The target is a DUF3892 domain-containing protein from Microcystis aeruginosa EAWAG127a.

Target sequence: MQLIEAMATDRARRVTTKYGERTVIDCVRRDNGEKVTVWRGGDDEYSQKHVIRNARLTLTLDNKGKYSLVEDPNLVNLGQPYPLKPCR

Starting nanobody, numbered sequentially along the chain: QVQLQESGGGSVQAGGSLKLSCAASGRTIDFYTMGWFRQAPGQDREFVATINLFDDTLYADSVKGRFTISRDNAKNTGYLQMNSLKPEDTAVYYCAAREFGGLRSPSEYDYWGQGTQVTVSS

All structures here are computed, and every statement about binding comes from a prediction of the interface rather than a measurement.

The first design makes the mutation F100->Y in the binder's CDR3, and predicted affinity is higher. Both rings lie against the target's strand residues V28 and K35. Tyrosine adds a hydroxyl that may suit the polar surroundings of a lysine, but no new contact explains the gain. This design becomes the parent.

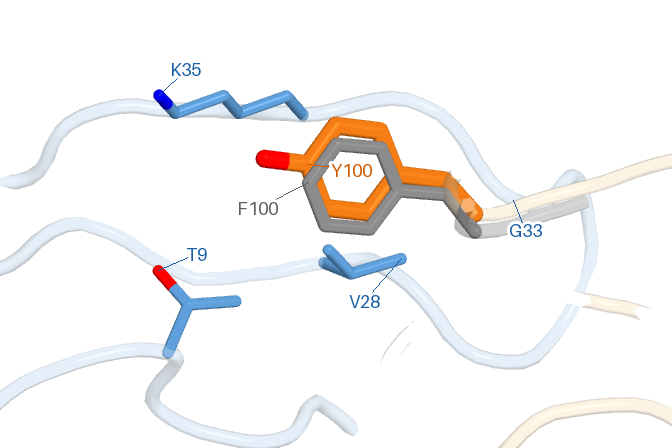
F100->Y beside target T9, V28, G33 and K35, with the old side chain gray, the new one orange and target residues blue. Each close-up shows one of several predicted models, with close polar atoms joined by dashes; the description keeps to bonds found in a majority of the models.

Next, L53->I and F54->Y are made together in CDR2, giving a much poorer predicted binder. In the parent, L53 rests on target M7 and V28, while F54 lies among target A6, M7, R29, R30 and R56. The variant cannot be placed reliably on the target. Branching nearer the backbone at 53 or an added hydroxyl at 54 could disturb a close fit, but the pair does not tell us which. The parent is kept.

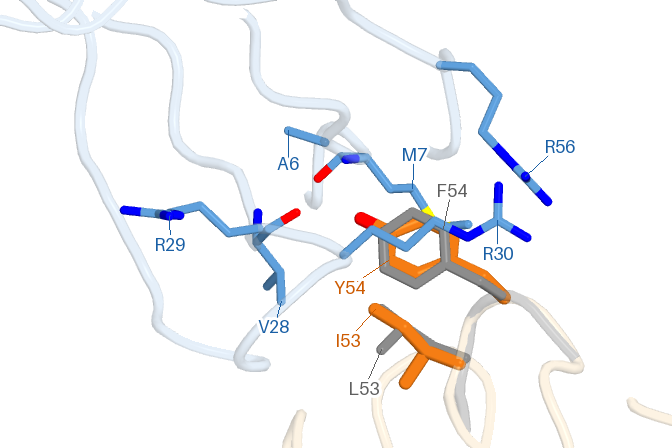
L53->I and F54->Y, laid onto the parent's pose, with target A6, M7, V28, R29, R30 and R56.

In CDR1, F31->L is computed to be strongly favorable. The phenylalanine touches target M7, T9, R53 and N54, whereas leucine keeps only T9 and R53. Elsewhere, binder D30 gains a hydrogen bond to target N54 and binder Y100 reaches target T9, although binder L53 loses target V28. The smaller side chain may let its neighbors settle more comfortably, so a residue that touches less can still serve the interface better. L31 is carried forward.

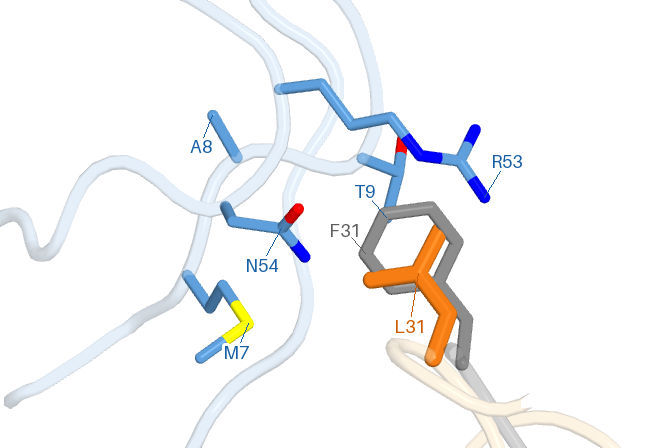
F31->L with target M7, A8, T9, R53 and N54.

The CDR3 pair G101->L and L103->H gives a better predicted binder. Glycine only grazes target G33, but leucine supplies a side chain that covers both N32 and G33. Binder position 103 has no lasting target contact before or after. Further away, binder D30 trades its hydrogen bond with target N54 for one involving backbone, and target R56 gains a backbone hydrogen bond with binder F54 and a salt bridge with binder D55. Both mutations pass into the new parent.

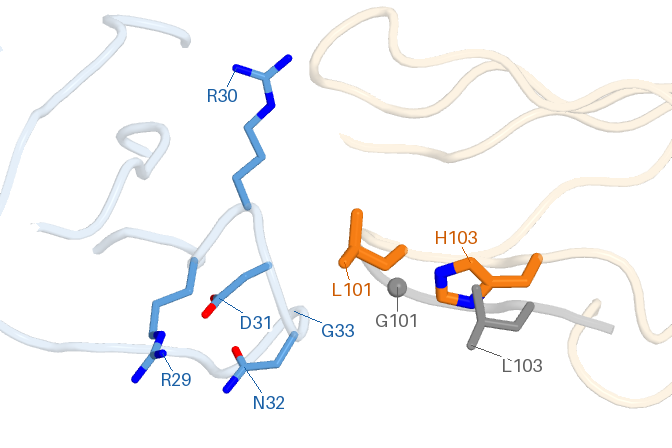
G101->L and L103->H, with target R29, R30, D31, N32 and G33.

With L101->G alone, predicted affinity is lower. The packing on target N32 disappears, contact with G33 becomes marginal, and the backbone bond to target N54 and both polar links to target R56 go too. Because binder H103 is still present, this reversal isolates the value of L101. The leucine plausibly steadies the whole binding arrangement, and it stays.

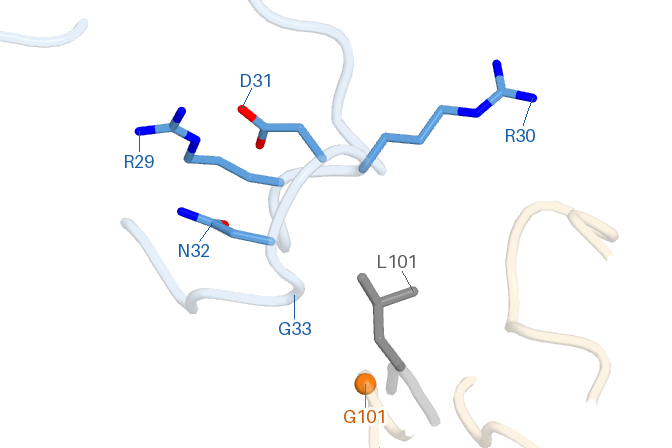
L101->G with target R29, R30, D31, N32 and G33.

Combining Y100->F with L101->G is computed to be unfavorable. Phenylalanine retains the tyrosine's contacts with target T9, V28 and K35, while glycine again gives up target N32. The backbone hydrogen bonds involving target N54 and R56 are lost, as is the packing of binder D30 on N54. Since L101->G is costly by itself, we cannot assign a penalty to the missing hydroxyl. Neither mutation is kept.

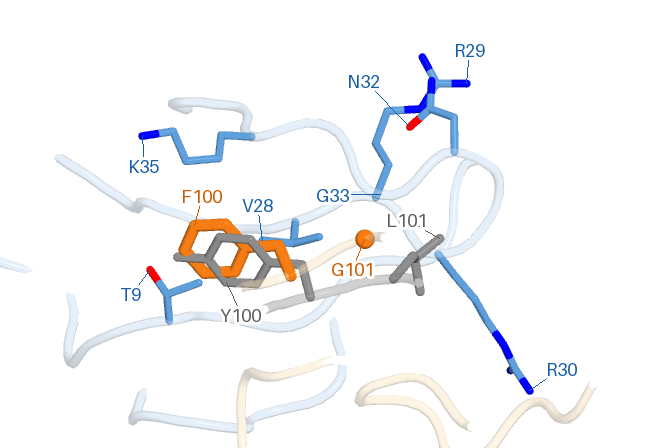
Y100->F and L101->G with target T9, V28, R29, R30, N32, G33 and K35.

Back in CDR1, L31->Y makes predicted affinity much lower. Leucine sits against the target's loop residues T9 and R53, and with tyrosine no dependable complex is modelled. Phenylalanine also fares much worse than leucine here, which suggests that an aromatic ring is too bulky for this spot. The parent retains L31.

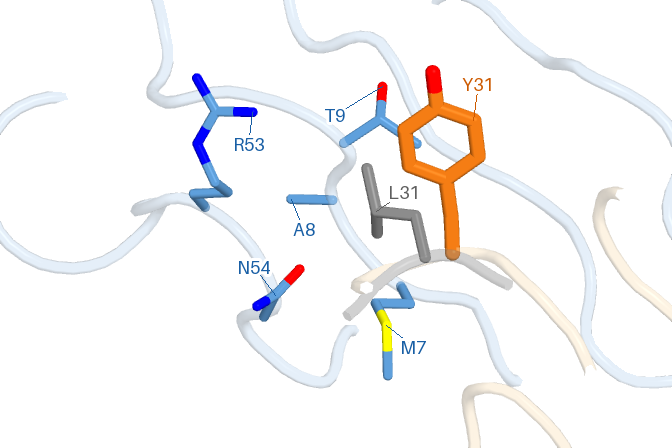
L31->Y with target M7, A8, T9, R53 and N54.

The design with F54->I and D56->Q in CDR2 is a far poorer predicted binder. In the parent, the F54 ring packs against target A6, M7, R29 and R30, and binder D56 forms a salt bridge with that same R30. Isoleucine lacks the flat face of a ring, and glutamine lacks the charge. Either loss might explain why the binding geometry becomes uncertain, and both mutations are dropped.

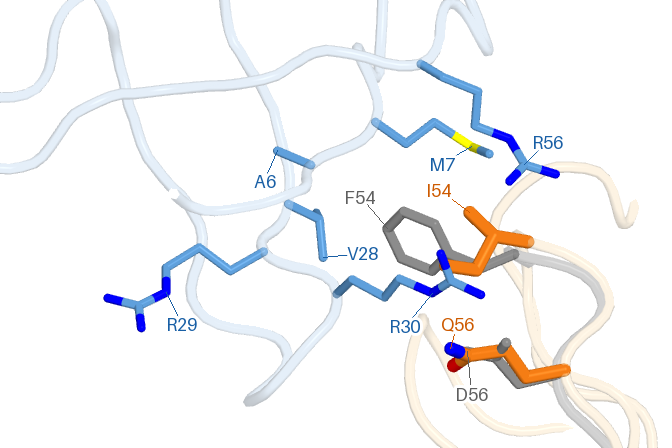
F54->I and D56->Q, laid onto the parent's pose, with target A6, M7, V28, R29, R30 and R56.

When E99->R accompanies L101->G in CDR3, predicted affinity is lower. Neither glutamate nor arginine at binder position 99 engages the target consistently. The contact changes repeat those of L101->G alone, including the loss of target N32 and the polar links to target R56. The glycine is probably enough to explain the result, so we learn little about the charge reversal. The parent is unchanged.

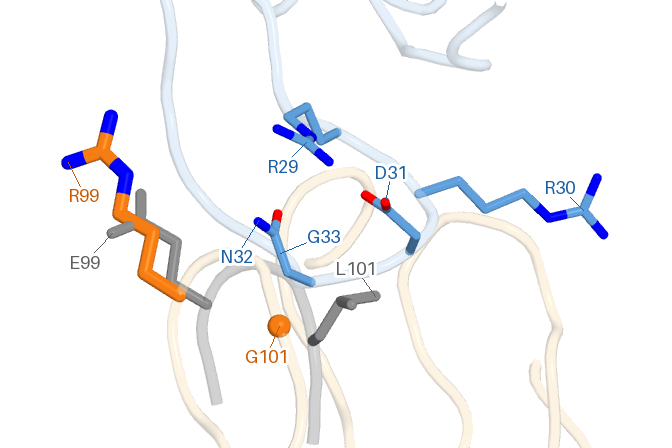
E99->R and L101->G, with target R29, R30, D31, N32 and G33.

F54->L together with D55->I is computed to be strongly unfavorable. Leucine keeps position 54 hydrophobic but removes the ring, and isoleucine cannot replace the salt bridge between binder D55 and target R56. The model finds no convincing way to dock this variant. Hydrophobic side chains alone seem a poor match for this arginine-rich patch, though the two effects are not separated. The design is set aside.

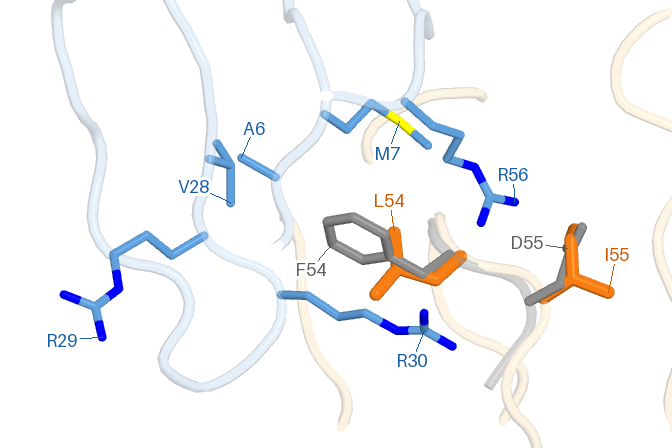
F54->L and D55->I, laid onto the parent's pose, with target A6, M7, V28, R29, R30 and R56.

At the same positions, F54->G and D55->Q yield a much poorer predicted binder. Glycine removes the entire side chain that lies against target A6, M7, R29 and R30. Glutamine could hydrogen-bond to target R56 in principle, but offers no opposite charge. Again there is no trustworthy pose, and the damage could come from either mutation or both. F54 and D55 remain.

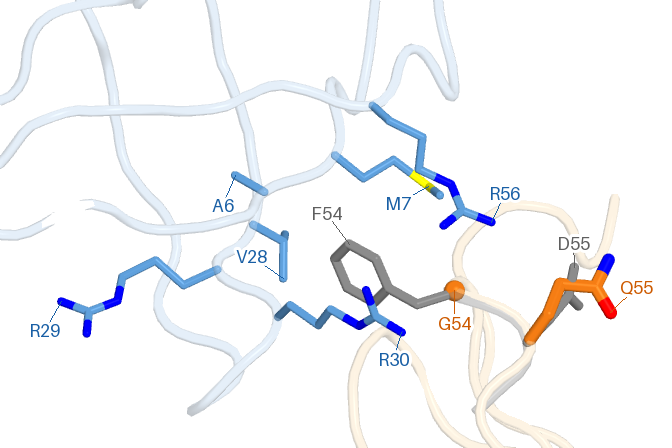
F54->G and D55->Q, laid onto the parent's pose, with target A6, M7, V28, R29, R30 and R56.

Predicted affinity is far lower after the single CDR1 mutation D30->W. The binder's aspartate forms a salt bridge with target R53, and it both packs against target N54 and shares a backbone hydrogen bond with it. With tryptophan, the complex is no longer modelled with confidence. Lost charge and added bulk are both likely causes, so the parent keeps its small acidic residue.

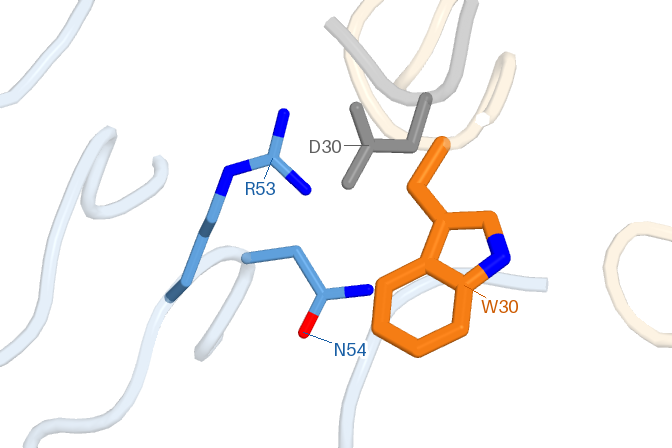
D30->W with target R53 and N54.

The CDR2 mutations L53->P and D55->G are computed to be very unfavorable. Proline still touches target M7, as leucine does, but glycine loses the salt bridge to target R56. Binder L31 picks up target N54, while binder D30 loses its hold on N54 and binder L101 leaves target N32. Proline restricts a backbone and glycine loosens it, so a reshaped loop may add to the cost of the missing charge. Neither is carried forward.

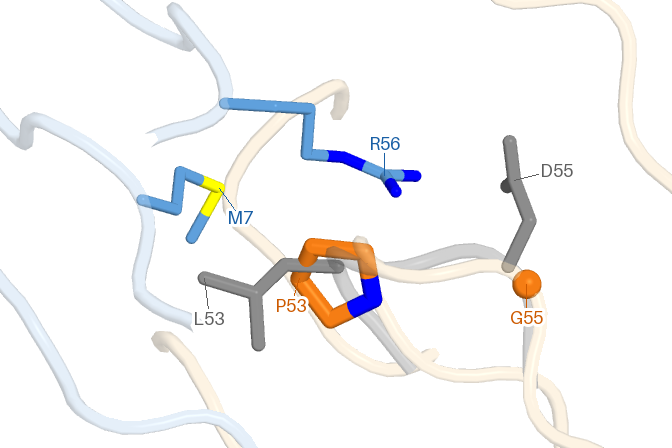
L53->P and D55->G with target M7 and R56.

L31->I in CDR1 gives a much poorer predicted binder. Both isomers pack against target T9 and R53, so the contacts do not explain the difference. Isoleucine branches closer to the backbone, which may fit this loop less well. Taken with the aromatic variants, the result suggests that shape matters here as well as size. Leucine stays.

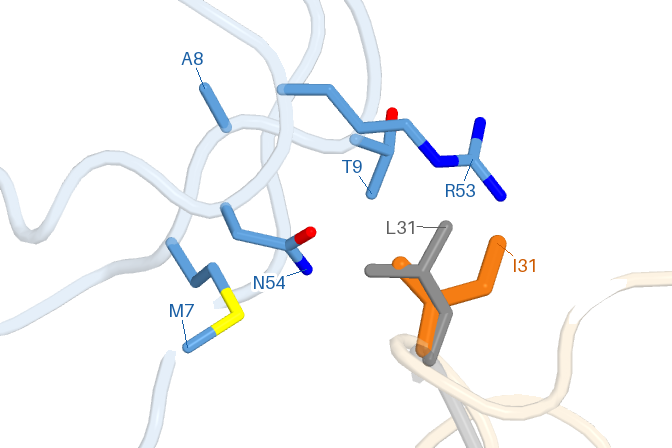
L31->I with target M7, A8, T9, R53 and N54.

For F54->E alone, predicted affinity is much lower. An acid might seem suited to the nearby target arginines, but the phenylalanine also covers the nonpolar A6 and M7, where burying a charge would be costly. No reliable placement emerges for the variant. This mutation isolates binder position 54 and supports a packing role for its ring, which the parent retains.

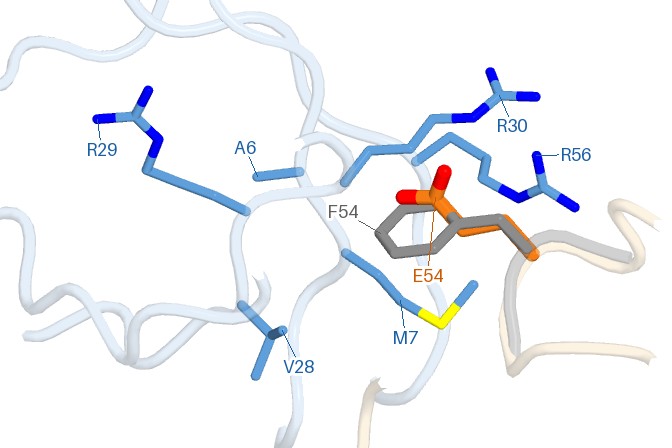
F54->E, laid onto the parent's pose, with target A6, M7, V28, R29, R30 and R56.

In CDR3, Y100->D is computed to be highly unfavorable. Tyrosine spans target T9, V28 and K35, whereas the aspartate variant has no well-defined bound position. A short carboxylate probably cannot cover the valine or the hydrocarbon stem of the lysine, and possible attraction to the lysine's charge does not appear to compensate. The mutation is discarded.

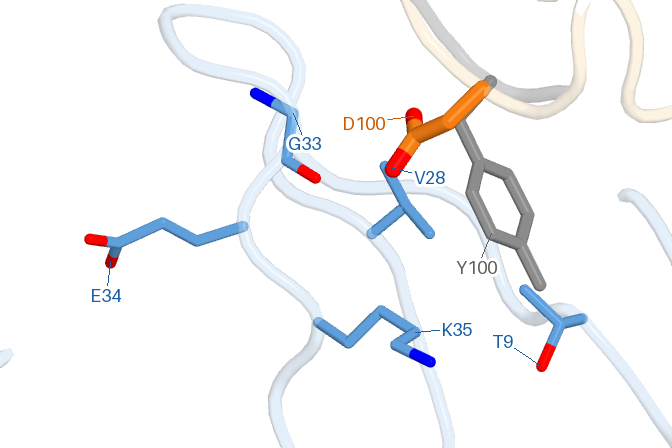
Y100->D, laid onto the parent's pose, with target T9, V28, G33, E34 and K35.

With Y100->F and R104->K in CDR3, predicted affinity is about the same. Phenylalanine preserves the packing on target T9, V28 and K35, and neither basic residue at binder position 104 makes a persistent target contact. The ring thus seems to matter more than the hydroxyl, whose earlier benefit may depend on context or be masked by the second mutation. The parent stands.

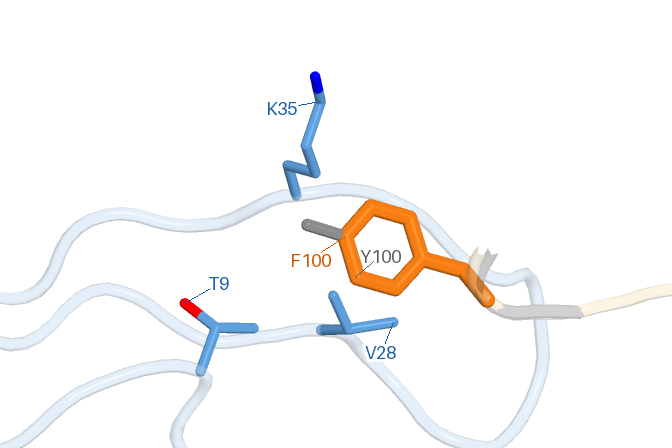
Y100->F with target T9, V28 and K35.

The best design overall carries F31->L, F100->Y, G101->L and L103->H. It is a far better predicted binder than the starting nanobody, and its interface is modelled with confidence.

Final sequence: QVQLQESGGGSVQAGGSLKLSCAASGRTIDLYTMGWFRQAPGQDREFVATINLFDDTLYADSVKGRFTISRDNAKNTGYLQMNSLKPEDTAVYYCAAREYLGHRSPSEYDYWGQGTQVTVSS

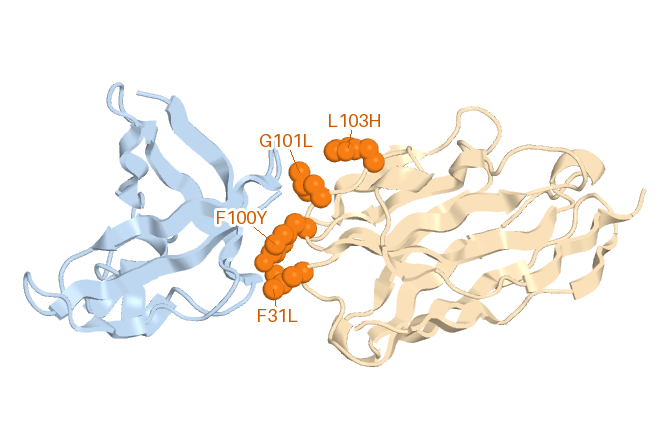
The whole final complex, with the target pale blue, the binder pale orange and side chains that differ from the start as orange spheres.

Against this target, the predictions favor hydrophobic packing bordered by acids that pair with arginines. In CDR1, they favor a small acid, D30, at target R53 and N54, and specifically leucine at 31 against target T9 and R53. Binder T28 also hydrogen-bonds to R53, though its importance is untested. In CDR2, they favor phenylalanine at 54 on target A6, M7, R29 and R30. Around it, L53 rests on target M7, D55 pairs with target R56 and D56 with target R30; these are worth keeping, although they are changed only alongside other mutations. In CDR3, the predictions favor an aromatic ring at 100, with tyrosine at least as good as phenylalanine, over target T9, V28 and K35, and leucine at 101 over target N32 and G33. Binder positions 99, 103 and 104 make no steady contact and show no clear preference.

The predictions argue against tryptophan at binder position 30, aromatic rings or isoleucine at 31, glycine at 101, and remodelling the CDR2 stretch from 53 to 56. They also disfavor trading the ring at 54 or 100 for an acid, even with a positively charged target residue close by.